How does an antibody grip a surface that mixes acidic side chains, exposed backbone and scattered hydrophobic groups? That is the problem posed by this site on a flavin reductase family protein from Alphaproteobacteria. Nothing here is measured: all structures and outcomes are computed predictions.

Target: MATKHLLEMEPVDPLMFRNVMGTFATGVAVVTSVADGVDHGMTMNALTSVSLEPCMLLICPRRGSATGRAISESGHFVVNILTSDQNDLSSQFMGNFEDRFEGVDVESSYAGPMLAGALAHIGCRVSNIHTAGDHDIVLAEALFCNGSEGSPLLFFKGGLGGFAPEGATGSDVGWSKAPRRAGATGVAKF

Starting antibody Fv: VH: QVQLQQSGPELVRPGASVKISCKASGYSFKHHFMNWVKQRPGQGLEWIGWIIPGSDKTKYNEKFKGKATLTVDKSSSTAFMQLSSLTSEDSAVYFCATRDPRNKEYWGQGTTVTVSS VL: DIVMTQAAFSNPVTLGTSASISCRSSKSLLGKNQIIYFYWYLQRPGQSPQLLIYRVSKRQSGVPDRFSGSGSGTDFALRISRVEAEDVGVYYCGQDLGTPLTFGTGTKLELK

Backbone model:
């Protein structure tokens, strides 16, 4: 009987890991919060649902991020799930701008600013924070959510794209073109 | 610019019901808790409950279950509290209050309810 | 229910001197998210309550820096340096760690 030594496997190369994880297509969100009267936000795709009873999700901000600190200080945040029309908004919240909210329409909520035109909003209260490597895991209860019409902004293999529904036919069916915004690397964090 | 405008004073008889209102303006009504607080003359503050106007979700202080009913009209951005089976213990000033994400707190001006025989 | 305990009166103070108001909770107000859910309110005569301090020590917008909050666990204090006439009123502590939300019974600040 052959014994497999799975625990003795070498650690994966981080670049290989990132590239392989990039084949797991995700939506794109901007996570927003307010601390000490200042709005914060960052683009991310490190988001998953956790529970239905209670309704919970998690996000994984990089340790040391300004938005991550605002979330830990305030205890709340909004997940703004982006539409395919919001590629520019995605880029704006990855940059080192003095004011990431320049020209951005928001609606106030107790959990933070809600970005106008988003596909969905989820207002969250932080329940727990765990450090995991170079990121934090922020567990949160969803206290409100809403959705609207639209197609999602997607992240795949380091590029941004749109959704083509199953069953679409004709010359436009098949591979989506690579997103023009190759190198939206801040979103590609695992 | 956030304002919470409450309905005027109420003089009511024991055993009756009263419904007081809190009209909100200047913020997103649907996405903030609306709290209700009781203050008897010369006494402290007592939390009644909250409602989230964008959902049906409410939470009540157990002392006020069966006494207070919280509702909203989203189209008019107005919150309501109904008090039932009134007694002299219900004579108080009632406040609505909400807090925005910048931790600014907004309180209505208060509604005096007087229960007299 | 979390009981919030305050003395009914502070010592009367002279304008320009400092005052301190204490509050004790019946259990720790520290959430699992490491946030302490403790608040100070002021109700001036004839007015609605107003938030002064949130999360123990953070001042609400527009609150002068002569107000400062401190404390941990179950013991909290509000300090007012250079007391002014507008500071007269009743100070309430409060918590929203869990439901029901509860307030202290209030501490009246008076001038000599």

HC and LC mark the antibody's heavy and light chains, numbered sequentially along each. Every candidate is compared with the parent sequence, the best design so far.

## Candidate 1

Problem: What does HC Phe33→Ser + HC Pro101→Gly do to the predicted strength of the complex?

Solution: It weakens it. In the parent sequence, HC Phe33 in CDR-H1 rests against target Tyr110 and Leu143, and HC Pro101 in CDR-H3 against target Ser109, Tyr110 and Gly112. The candidate has no reliable pose, perhaps because both mutations remove nonpolar surface around target Tyr110.

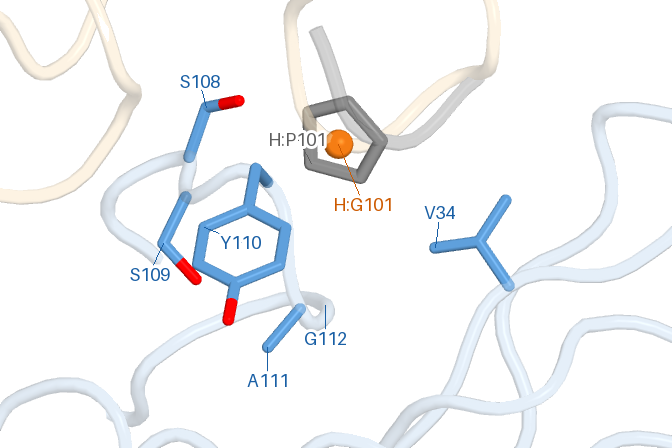
HC Pro101→Gly overlaid on the parent pose near target Ser109, Tyr110 and Gly112, with the old side chain gray, the new orange and the target blue. Only one of the repeated predictions is pictured each time, with dashes for its possible hydrogen bonds; the text follows the consensus of the predictions, so the two can differ.

## Candidate 2

Problem: Does HC His32→Asn + HC Arg102→Asn make a better or a worse binder?

Solution: A worse one, by prediction. HC His32 lies along target Ser108 to Tyr110, while HC Arg102 touches target Val34 and Gly37 and forms a salt bridge with target Asp39. Asparagine offers neither ring nor positive charge, and no convincing complex emerges. Either loss could be responsible.

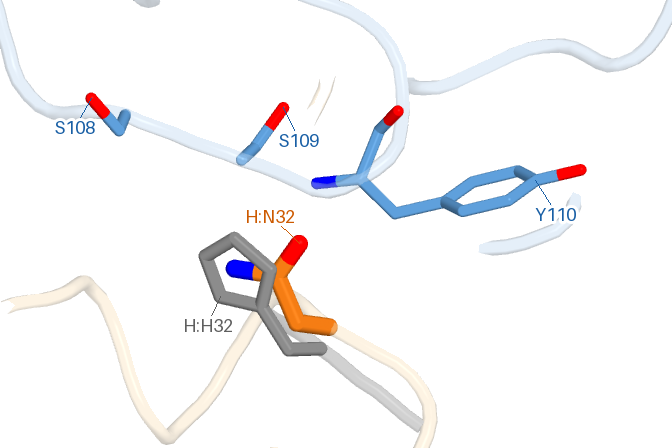
HC His32→Asn beside target Ser108, Ser109 and Tyr110.

## Candidate 3

Problem: After HC Arg102→Ser + LC Asn33→Gln, is the antibody expected to attach better?

Solution: No, less well, and its placement becomes uncertain. Serine cannot replace the salt bridge to target Asp39. LC Asn33 in CDR-L1 hydrogen-bonds to the backbone of target Val126 and Ser127, and a longer amide may fit there poorly.

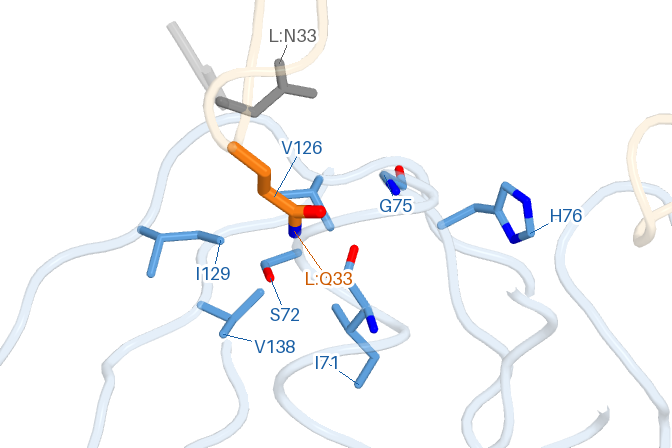
LC Asn33→Gln overlaid on the parent pose near target Gly75, His76 and Val126.

## Candidate 4

Problem: How does HC Pro101→Ala affect the modelled strength of the complex?

Solution: It strengthens it greatly. Alanine keeps contact with target Tyr110, trades target Ser109 and Gly112 for Val34, and hydrogen-bonds through its backbone to target His76. Removing the proline ring frees a backbone NH while leaving a methyl for packing, which plausibly explains the gain. This becomes the parent sequence.

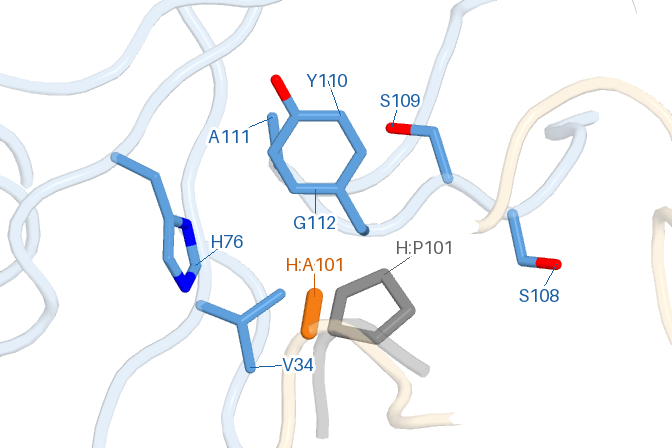
HC Pro101→Ala among target Val34, His76 and Tyr110.

## Candidate 5

Problem: Is the binder better or worse with LC Asn33→Asp?

Solution: It is predicted to be far worse, with no dependable pose. Aspartate has nearly the same shape but lacks the amide's hydrogen-bond donor. A negative charge facing a backbone carbonyl at target Val126 is a likely cause.

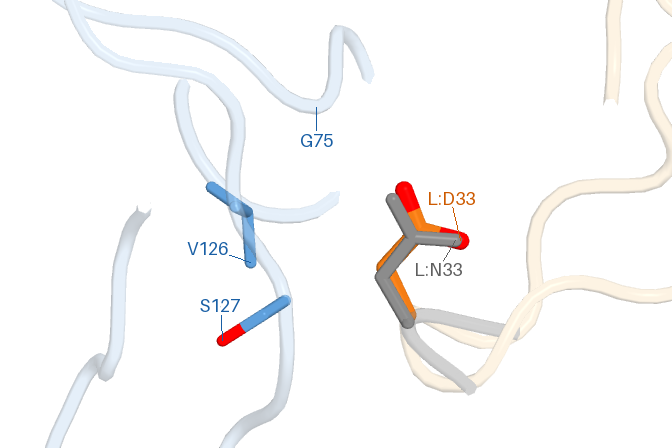
LC Asn33→Asp overlaid on the parent pose near target Gly75, Val126 and Ser127.

## Candidate 6

Problem: Does HC His31→Tyr + HC Ala101→Pro improve predicted attachment?

Solution: No, it attaches less well. HC Tyr31 keeps histidine's contacts with target Ser109, Tyr110, Met114 and Phe144, but hydrogen-bonds to target Asn146 instead of Glu107. Proline loses the bond to target His76, and LC Asn33 loses its bond to target Ser127, although HC His32 gains one to target Ser108. Candidate 4 makes proline the likelier culprit.

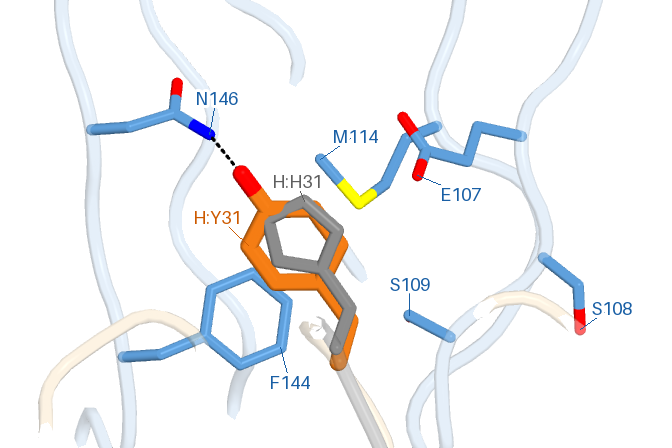
HC His31→Tyr near target Glu107, Met114, Phe144 and Asn146.

## Candidate 7

Problem: What happens to the computed strength of the complex with LC Ile35→Leu + LC Asp96→Gly?

Solution: It falls sharply, and no trustworthy pose remains. LC Ile35 only grazes target Ser72 to Gly75, and LC Asp96 in CDR-L3 only brushes target Arg125. Such light contacts do not explain the drop; loop shape or attraction to the arginine may matter.

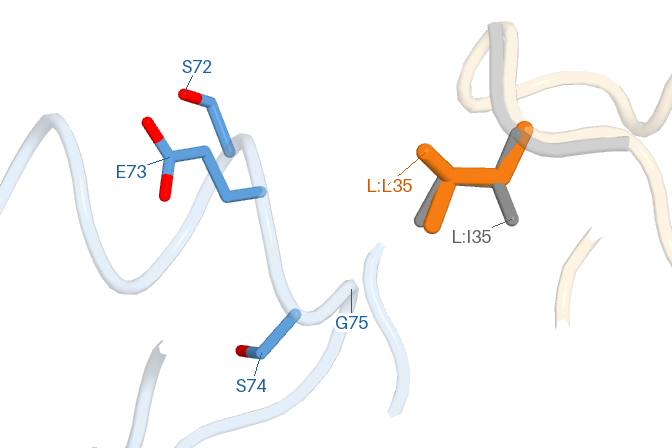
LC Ile35→Leu overlaid on the parent pose beside target Ser72 to Gly75.

## Candidate 8

Problem: Does HC Asp100→Gly + HC Ala101→Asp give a better or a worse binder?

Solution: A much worse one, in the model. HC position 100 stays marginal, while HC Asp101 loses alanine's hold on target Val34, Tyr110 and His76. A carboxylate probably suits this partly nonpolar spot badly, though glycine may contribute. Added contacts from LC Tyr54 and Lys58 to target Asp36 do not compensate.

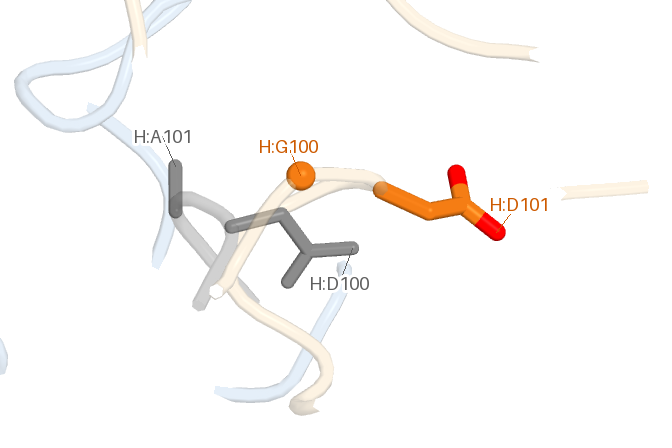
HC Asp100→Gly + HC Ala101→Asp, with the old binder overlaid on the new pose and no target residue near enough to draw.

## Candidate 9

Problem: With HC Asp100→Tyr, should the antibody attach better than before?

Solution: No, predicted attachment is far poorer and the pose is unresolved. The aspartate scarcely reaches target Tyr110, so direct contacts explain little. A bulky ring might crowd the interface, or the aspartate might support CDR-H3 itself.

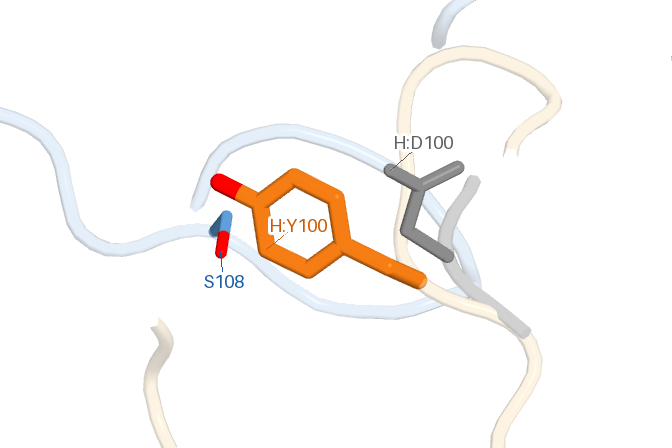
HC Asp100→Tyr near target Ser108.

## Candidate 10

Problem: What does HC Ala101→Gly + LC Tyr37→Phe do to the modelled complex?

Solution: It weakens it greatly, leaving no credible pose. Glycine removes the methyl beside target Val34 and Tyr110 and adds flexibility. Phenylalanine removes the hydroxyl from a ring lying against target Arg125. Their effects cannot be separated.

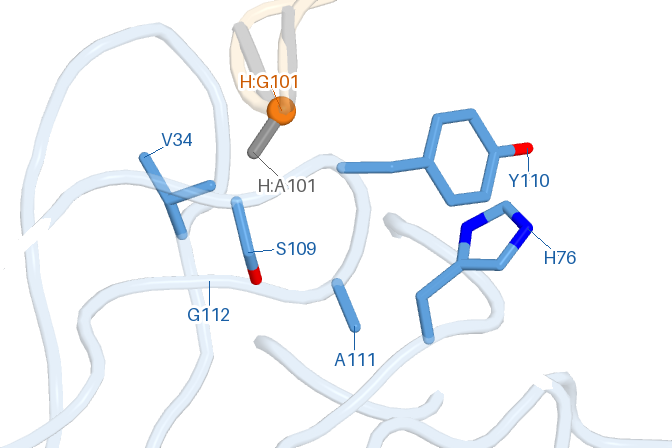
HC Ala101→Gly near target Val34, His76 and Tyr110.

## Candidate 11

Problem: Does HC Ile52→Leu + LC Thr99→Leu leave the binder better or worse?

Solution: Better, according to the prediction. In CDR-H2, HC Ile52 merely skims target Leu143, whereas leucine settles against target Phe144. HC Phe33 gains packing with target Leu143, and HC His32 a bond to the backbone of target Ser109. Contacts fade between HC Ala101 and target Tyr110, and between LC Tyr37 and target Arg125.

Closer hydrophobic packing is a plausible cause, but LC Leu99, which has no stable target contact, could act indirectly. Both mutations enter the parent sequence.

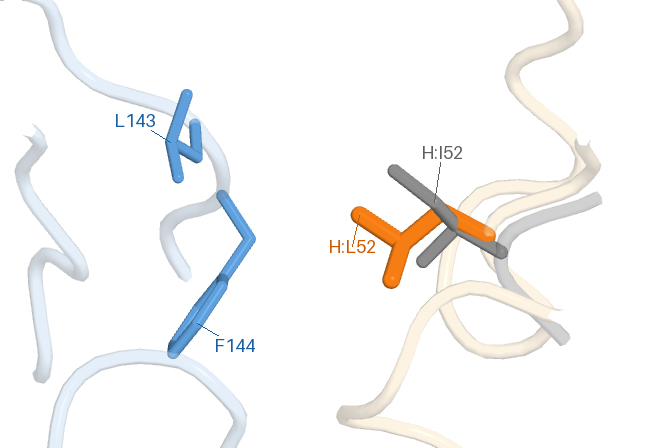
HC Ile52→Leu beside target Leu143 and Phe144.

## Candidate 12

Problem: Is attachment expected to improve after HC His32→Asn + HC Ala101→Thr?

Solution: No, it worsens greatly, without a well-defined pose. Asparagine again removes the ring lying along target Ser108 to Tyr110, and branched threonine may be too large beside target Val34. Neither is tested alone.

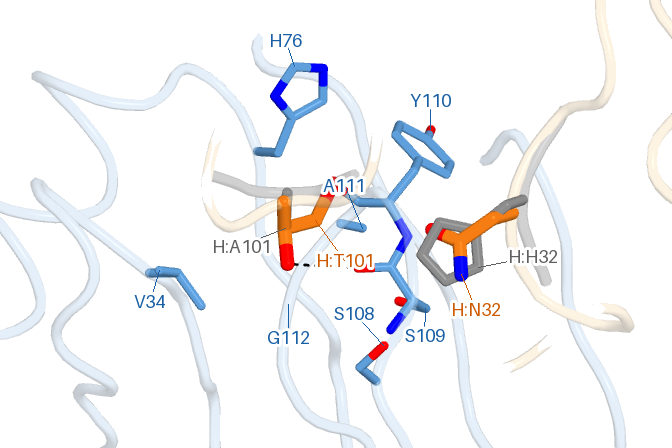
HC His32→Asn + HC Ala101→Thr near target Val34, His76 and Ser108 to Tyr110.

## Candidate 13

Problem: How does HC Asp100→Gly change the predicted strength of the complex?

Solution: It lowers it sharply. The mutated position loses only a glancing contact, but HC Ala101 lets go of target Val34 and His76, and HC His32 loses its bond to target Ser109. A new backbone bond from LC Asp96 to target Arg125 is not enough. Since tyrosine also fares badly here, the aspartate probably organizes the loop.

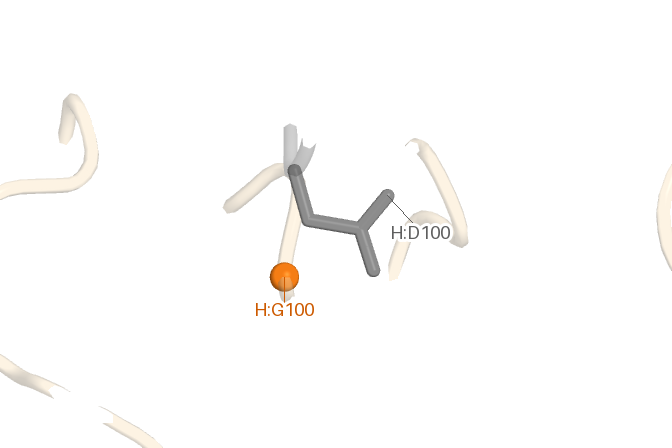
HC Asp100→Gly, with no target residue near enough to draw.

## Candidate 14

Problem: Is a binder carrying HC Ser28→Arg + LC Arg55→Asn better or worse?

Solution: Far worse, as computed. HC Ser28 hydrogen-bonds to target Glu107 and the backbone of target Ser108; arginine hardly meets either, despite its complementary charge. In CDR-L2, the shorter LC Asn55 loses arginine's bond to the backbone of target Ser74. HC His31, His32 and Ala101 also lose hydrogen bonds, suggesting a wider disturbance.

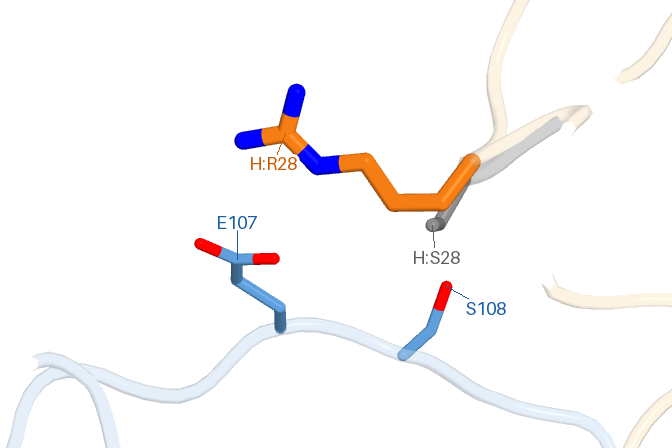
HC Ser28→Arg near target Glu107 and Ser108.

## Candidate 15

Problem: Does the antibody attach better after HC Phe33→Tyr + LC Ile35→Val?

Solution: No, it is predicted to attach much less well. HC Tyr33 keeps target Tyr110 but loses target Leu143, perhaps because a hydroxyl suits that nonpolar neighbor poorly. LC Val35 remains peripheral and no longer reaches target Ser74. These modest changes only partly explain the drop.

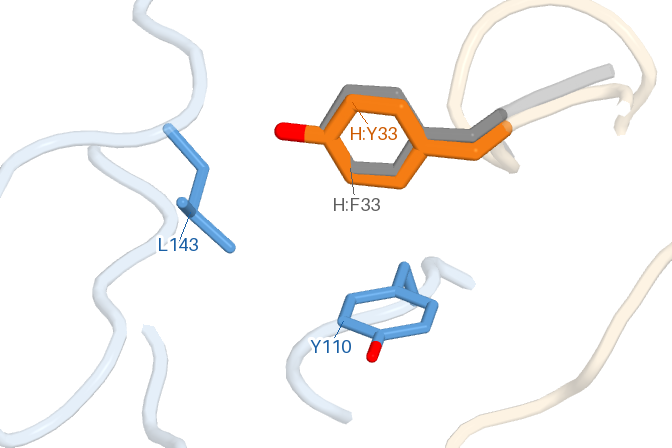
HC Phe33→Tyr beside target Tyr110 and Leu143.

## Candidate 16

Problem: What does HC His31→Tyr + HC Arg99→Lys do to the computed strength of the complex?

Solution: It strengthens it. HC Tyr31 again trades the hydrogen bond with target Glu107 for one with target Asn146, and its ring lies against target Glu107, Ser109, Met114 and Phe144. HC Lys99, like arginine, only grazes target Tyr110. LC Tyr37 and Asp96 gain contacts with target Arg125, while HC His32 loses its bond to target Ser109.

The larger ring may fill this patch better, but lysine could share the credit. Both mutations are kept.

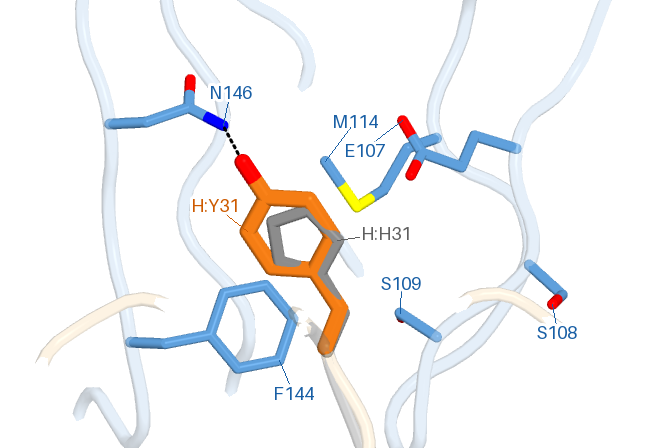
HC His31→Tyr among target Glu107, Ser109, Met114, Phe144 and Asn146.

## What the target asks for

Candidate 16 is the best design overall, predicted to bind far better than the start. It carries HC His31→Tyr + HC Ile52→Leu + HC Arg99→Lys + HC Pro101→Ala + LC Thr99→Leu.

Final sequence: VH: QVQLQQSGPELVRPGASVKISCKASGYSFKYHFMNWVKQRPGQGLEWIGWILPGSDKTKYNEKFKGKATLTVDKSSSTAFMQLSSLTSEDSAVYFCATKDARNKEYWGQGTTVTVSS VL: DIVMTQAAFSNPVTLGTSASISCRSSKSLLGKNQIIYFYWYLQRPGQSPQLLIYRVSKRQSGVPDRFSGSGSGTDFALRISRVEAEDVGVYYCGQDLGLPLTFGTGTKLELK

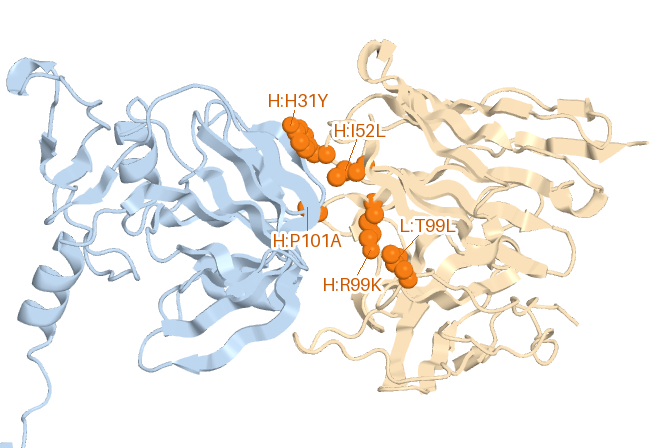
The whole final complex, with the target pale blue, the binder pale orange and side chains that differ from the start as orange spheres.

The predictions favor rings at HC positions 31 to 33 and leucine at HC 52, covering target Ser108 to Tyr110, Met114, Leu143 and Phe144. HC 101 suits a small alanine against target Val34, with HC Asp100 retained beside it.

Around this core, they favor HC Arg102 and LC Lys58 opposite target Asp39 and Asp36, and HC Ser28 at target Glu107. LC Asn33 and Arg55 supply donors to the target's backbone, while LC Tyr37 and Asp96 meet target Arg125.

The clearest things to avoid are proline at HC 101, aspartate at LC 33, and glycine or tyrosine at HC 100. The other unfavorable mutations appear only in pairs, so the case against each is less certain.